The target is an anti-sigma factor antagonist from a Planctomycetaceae bacterium: MSNESRITMQNEGDVLILEIQEPRISEGLVIEALSSELEIILQDSKYKKVLLDLHQVELMSSGMLSVLVRLYRELAERNGRFALCGVRPSVQKVFQITRLDQLFRIEPDVIYGISRLNK

The starting binder is a nanobody (VHH): QVQLVESGGGLVQAGGSLRLSCAASGFTSSTLLVGWYRQAPGKEREFVAAILWFVDITYYADSVKGRFTISRDNAKNTVYLQMNSLKPEDTAVYYCAVSSYFEIDEPEAYDYWGQGTQVTVSS

The site is mostly helical, with target L65, S66, V69, R70, Y72 and R73 on one side and T98, L100, Q102, L103 and the loop residue R99 on the other. It amounts to a nonpolar patch interspersed with arginines and smaller polar groups. Numbering runs sequentially along each chain, without an antibody scheme. Every structure and binding outcome here comes from computation, and none has been measured. Each variant is built on the best design so far, which I call the reference.

The first variant combines S29D, S100K and F102A. Binder S29 and S100 make backbone hydrogen bonds to target R73 and R70, respectively. F102, in CDR3, lies against target L65, S66, T98 and L100, with a backbone hydrogen bond to S66. In complex with the target, this variant is predicted to be strongly affinity-reducing. It finds no reliable placement. Losing the ring and bringing a lysine near R70 could both hurt, but their effects cannot be separated.

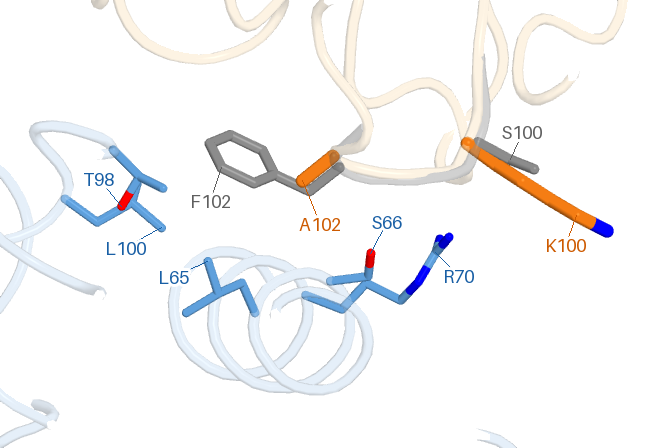
F102A and S100K overlaid on the reference pose near target L65, S66, R70 and L100, with old side chains gray, new ones orange and target residues blue. Throughout, dashed lines are the polar contacts of just the one model drawn; the discussion ignores those that don't recur across predictions.

Next come I57F in CDR2 and Y101I and E103A in CDR3. Binder I57 grazes target R99 and L103, Y101 grazes S66 and R70, and E103 hydrogen-bonds to target S62. Should these swaps be adopted, the target is expected to be held more tightly. F57 now rests against target R99, Q102 and L103, and binder F102 gains contact with V69. I101 only brushes S66, and A103 has no lasting partner. The broader ring at 57 plausibly covers surface that isoleucine hardly reaches, though it is not tested alone. All three swaps enter the reference.

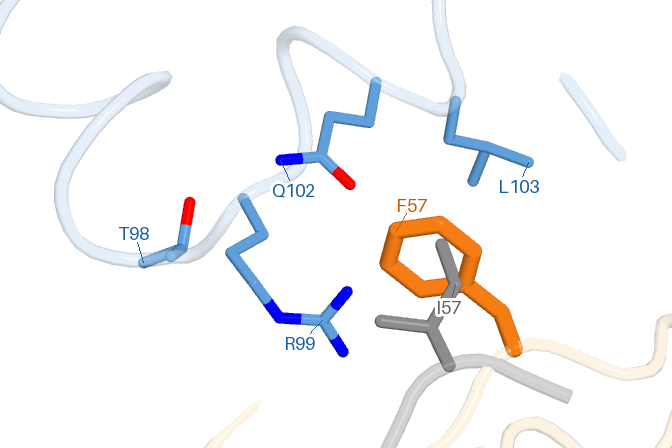
I57F beside target T98, R99, Q102 and L103.

F54Y, F57S and Y59P all fall in CDR2. Binder F54 sits against target V69, Y72 and R73, F57 covers R99, Q102 and L103, and Y59 hydrogen-bonds to the backbone of target T98. Predicted binding after these swaps is sharply reduced. No dependable complex emerges, so I can only infer that serine gives up nonpolar surface, or that proline removes the hydrogen bond and strains the backbone.

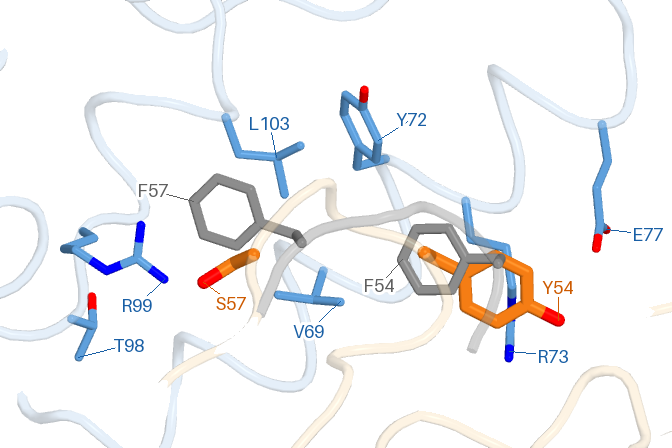
F54Y and F57S overlaid on the reference pose, with target V69, Y72, R73, R99 and L103.

Another CDR2 variant carries L52I, F54V, T58I and Y59W. Binder L52 skims target V69 and L103, F54 meets V69, Y72 and R73, T58 has a backbone hydrogen bond to R99, and Y59 bonds to T98. The set is modelled as a large affinity-reducing change. V54 touches target R73 and E77 but leaves V69 and Y72, while binder I52 settles against V69 and binder V55 against Y72 and R73. I58 loses the R99 bond, and W59 keeps the T98 bond and adds target L100. Apparently the new contacts cannot make up for those surrendered at 54 and 58.

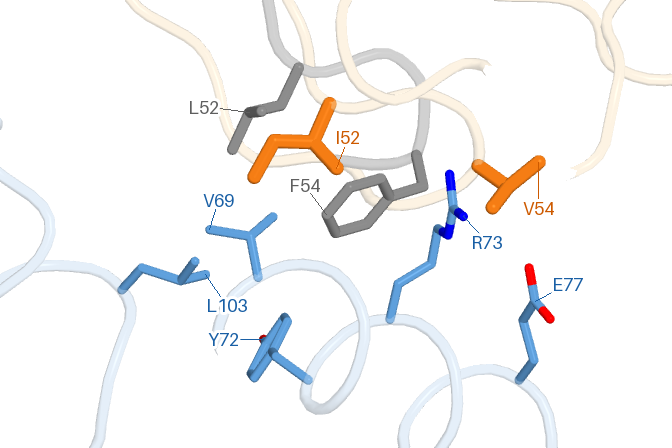
F54V and L52I among target V69, Y72, R73, E77 and L103.

The next variant joins F57I to I101G, E106S and A109S. Binder F57 lies over target R99, Q102 and L103, I101 brushes S66, and E106 and A109 have no steady partners. With these swaps, the target should be held far more weakly, by prediction. I57 keeps Q102 and L103 but loses R99, which binder Y59 picks up, and binder F102 loses V69. This fits a preference for phenylalanine at 57, although glycine may also loosen CDR3.

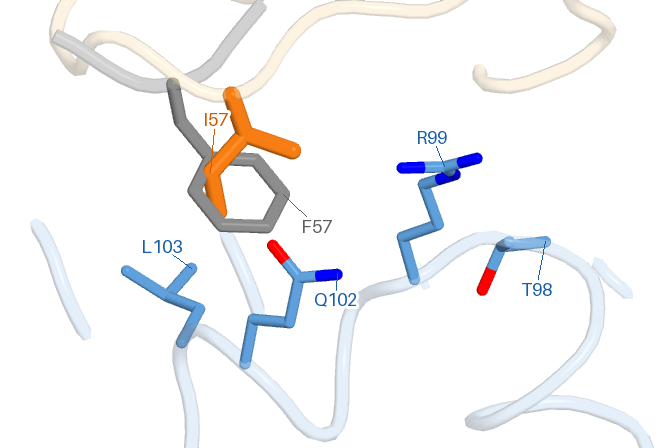
F57I next to target T98, R99, Q102 and L103.

Now take F57W, Y59D, I101L and F102L. In the reference, F57 and Y59 engage the target's T98 to L103 stretch, I101 is at the edge of S66, and F102 nestles among L65, S66, V69, T98 and L100. Computed binding afterward is greatly reduced, and the binder's position is uncertain. Leucine may fill the space at 102 less well than a flat ring, and aspartate may be too short to reach the T98 backbone.

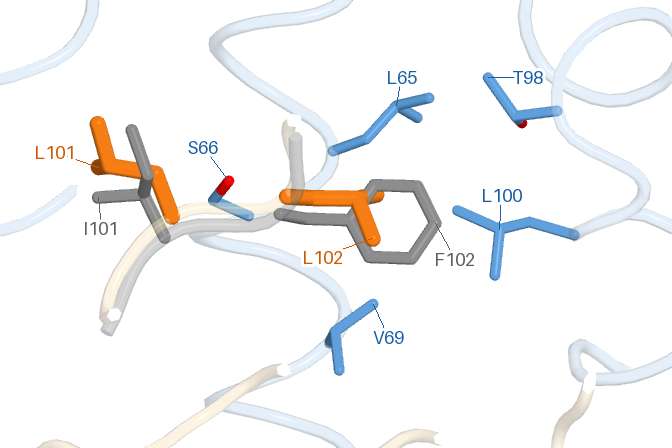
F102L and I101L with target L65, S66, V69, T98 and L100.

L32A, in CDR1, comes with L52V and F54Y. Binder L32 leans on target S66, V69 and R70, L52 lightly meets V69 and L103, and F54 covers V69, Y72 and R73. This variant is predicted to lower affinity a great deal, leaving no trustworthy pose. All three positions surround target V69, so trimming two of them and adding a hydroxyl to the third probably spoils its nonpolar cover.

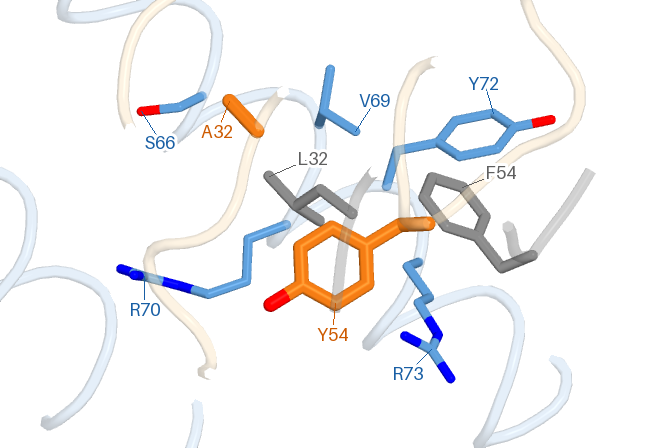
F54Y and L32A near target S66, V69, R70, Y72 and R73.

S29I, T58L and F102N alter one residue in each CDR. Binder S29 and T58 make backbone hydrogen bonds to target R73 and R99, and F102 occupies the patch around target L65, V69 and L100. Should they be adopted, the modelled hold on the target will be much weaker. No convincing arrangement is found. Asparagine at 102 is my main suspect, since a polar amide would find few partners among those side chains.

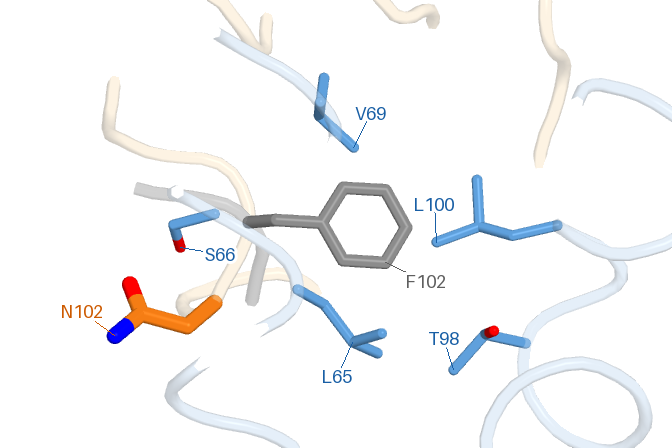
F102N overlaid on the reference pose, with target L65, S66, V69, T98 and L100.

The following variant has L32D, F57I and I101G. Binder L32 contacts target S66, V69 and R70, F57 contacts R99, Q102 and L103, and I101 just reaches S66. Expected binding after the swaps is far lower, with no settled pose. F57I and I101G did badly before but still allowed a defined complex, which suggests that a charge beside V69 adds to the damage, even with R70 nearby.

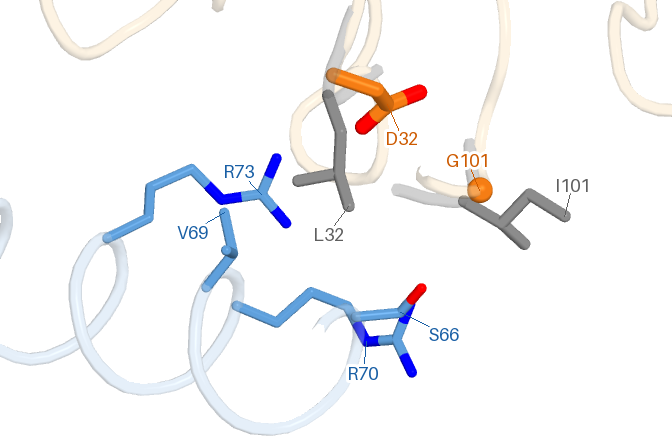
L32D and I101G overlaid on the reference pose, with target S66, V69, R70 and R73.

Then come F54L, F57V, Y59H and I101E. The binder's F54 faces target V69, Y72 and R73, F57 faces R99, Q102 and L103, Y59 bonds to T98, and I101 skims S66. Together they are computed to be strongly affinity-reducing. The pose is too uncertain to read, but shrinking three CDR2 aromatics at once likely removes much of the buried surface.

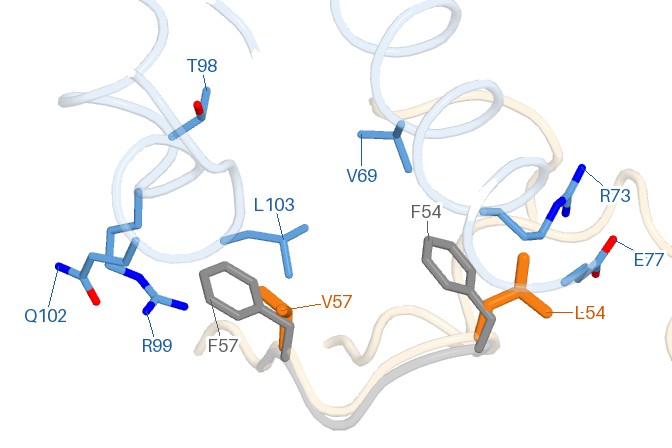
F54L and F57V overlaid on the reference pose, with target V69, R73, R99, Q102 and L103.

S29V, F54H, V55P and F102K are tried together. Binder S29 bonds to target R73, F54 and F102 flank target V69, and V55 rests on target L103. With this set, the target is predicted to be held far more loosely, and no clear binding mode appears. Burying a lysine among leucines should be costly, and proline could distort CDR2, though neither is isolated.

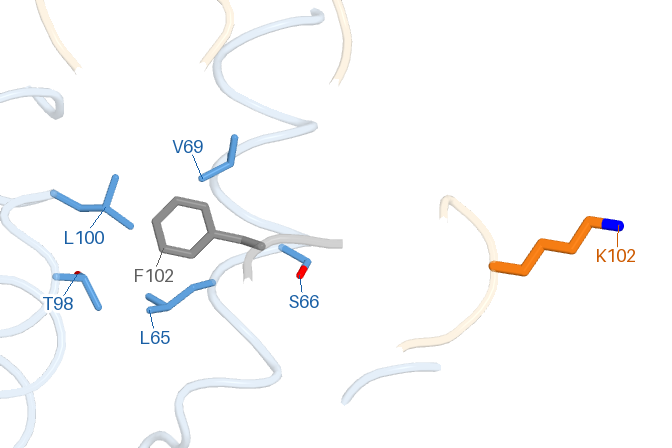
F102K overlaid on the reference pose, with target L65, S66, V69, T98 and L100.

Another variant brings L52Y, F54Y and I101S. Binder L52 makes glancing contact with target V69 and L103, as I101 does with S66, while F54 presses on V69, Y72 and R73. Modelled binding is greatly reduced, without a reliable pose. Tyrosine may be too bulky at 52. F54Y has also turned up in three large losses, so its hydroxyl may fit poorly, but it has always had company.

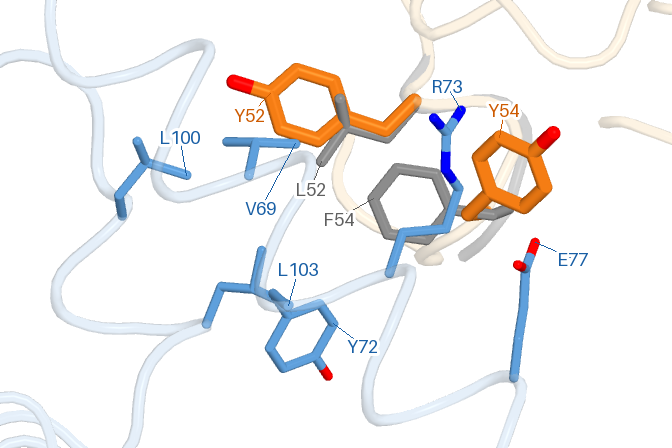
F54Y and L52Y overlaid on the reference pose, with target V69, Y72, R73 and L103.

F54W, F57A and F102L each replace a binder phenylalanine. These lie, in order, against target Y72 and R73, against R99 and L103, and against L65 and L100, among other neighbours. The variant is a large affinity-reducing change in the prediction, and cannot be placed with confidence. Since all the replacements are hydrophobic, size and shape seem to matter as well as greasiness.

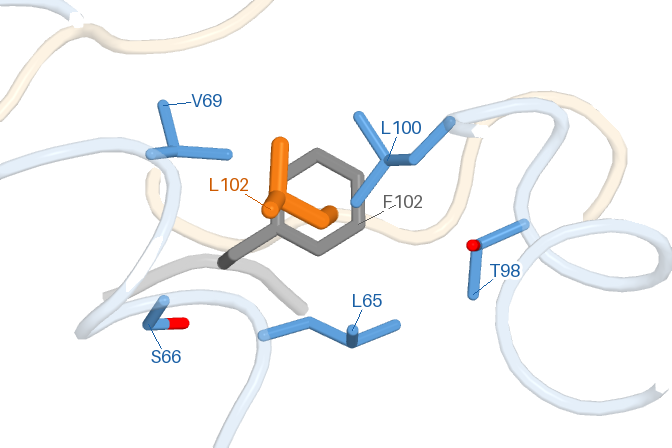
F102L beside target L65, S66, V69, T98 and L100.

Next are S30A, Y59W, S100A and I101L. In the reference, S30 grazes target R73, Y59 bonds to the T98 backbone, S100 has a backbone hydrogen bond to R70, and I101 brushes S66. Should these be adopted, the target is expected to be held more tightly. W59 keeps the T98 bond, A30 and L101 remain marginal contacts, and A100 loses its bond and only skims R70. The contacts do not explain the gain, and no single swap can claim it. All four pass into the reference.

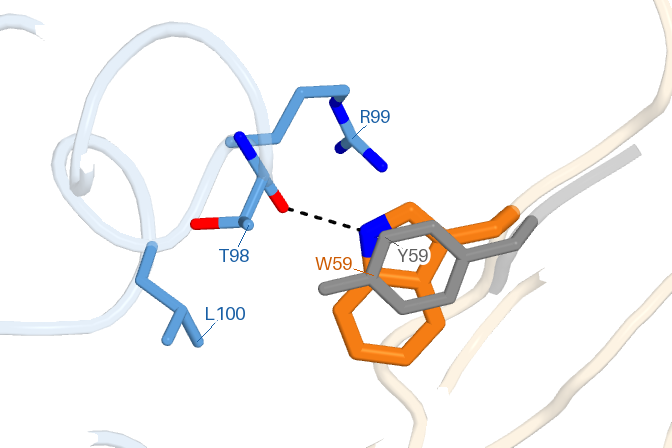
Y59W alongside target T98, R99 and L100.

On that reference come F54Y, L101N and F102A. Binder F54 lies against target V69, Y72 and R73, L101 grazes S66, and F102 spans L65, S66, V69, T98 and L100. Predicted binding after these swaps is sharply reduced, and no credible pose remains. Cutting the ring at 102 down to a methyl is a likely cause, in line with every other variant altered there.

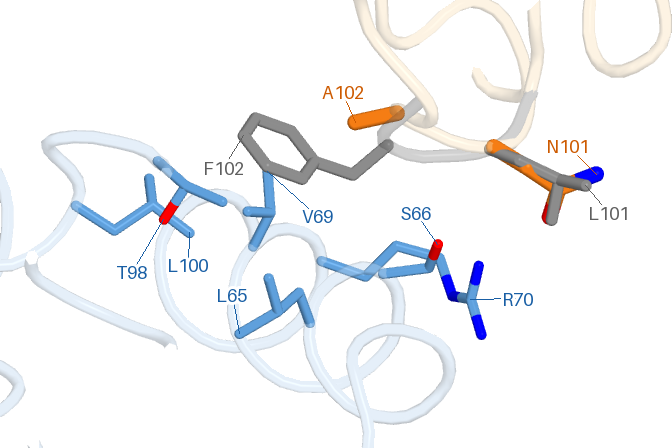
F102A and L101N overlaid on the reference pose, with target L65, S66, V69, R70, T98 and L100.

The best design overall carries S30A, I57F, Y59W, S100A, Y101L and E103A. It is predicted to bind far better than the start, with moderate confidence in the interface. Its sequence is: QVQLVESGGGLVQAGGSLRLSCAASGFTSATLLVGWYRQAPGKEREFVAAILWFVDFTWYADSVKGRFTISRDNAKNTVYLQMNSLKPEDTAVYYCAVSALFAIDEPEAYDYWGQGTQVTVSS

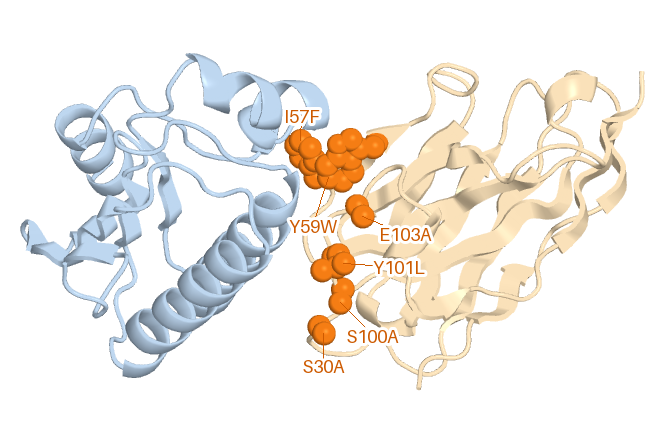
The whole final complex, with the target pale blue, the binder pale orange and side chains that differ from the start as orange spheres.

For this target, the predictions favor a binder built around three phenylalanines. F102 sits among target L65, S66, V69, T98 and L100, F54 against V69, Y72 and R73, and F57 over R99, Q102 and L103. A nonpolar side chain at binder 32, here leucine, adds cover over target V69 and R70. Around this core, binder S29 and T31 make backbone hydrogen bonds to target R73, as T58 does to R99 and F102 to S66. Binder position 59 appears to suit a large aromatic that can donate a hydrogen bond to the target's T98 backbone, either tyrosine or tryptophan.

The predictions allow more freedom at the rim, accepting alanine at binder 30, 100 and 103, and isoleucine or leucine at 101. They disfavor variants that shrink the core side chains or put polar or charged groups in their place, and even those with other aromatics at 54 or 57 fare badly. Because the swaps always come in groups, each of these preferences is an inference from the pattern as a whole.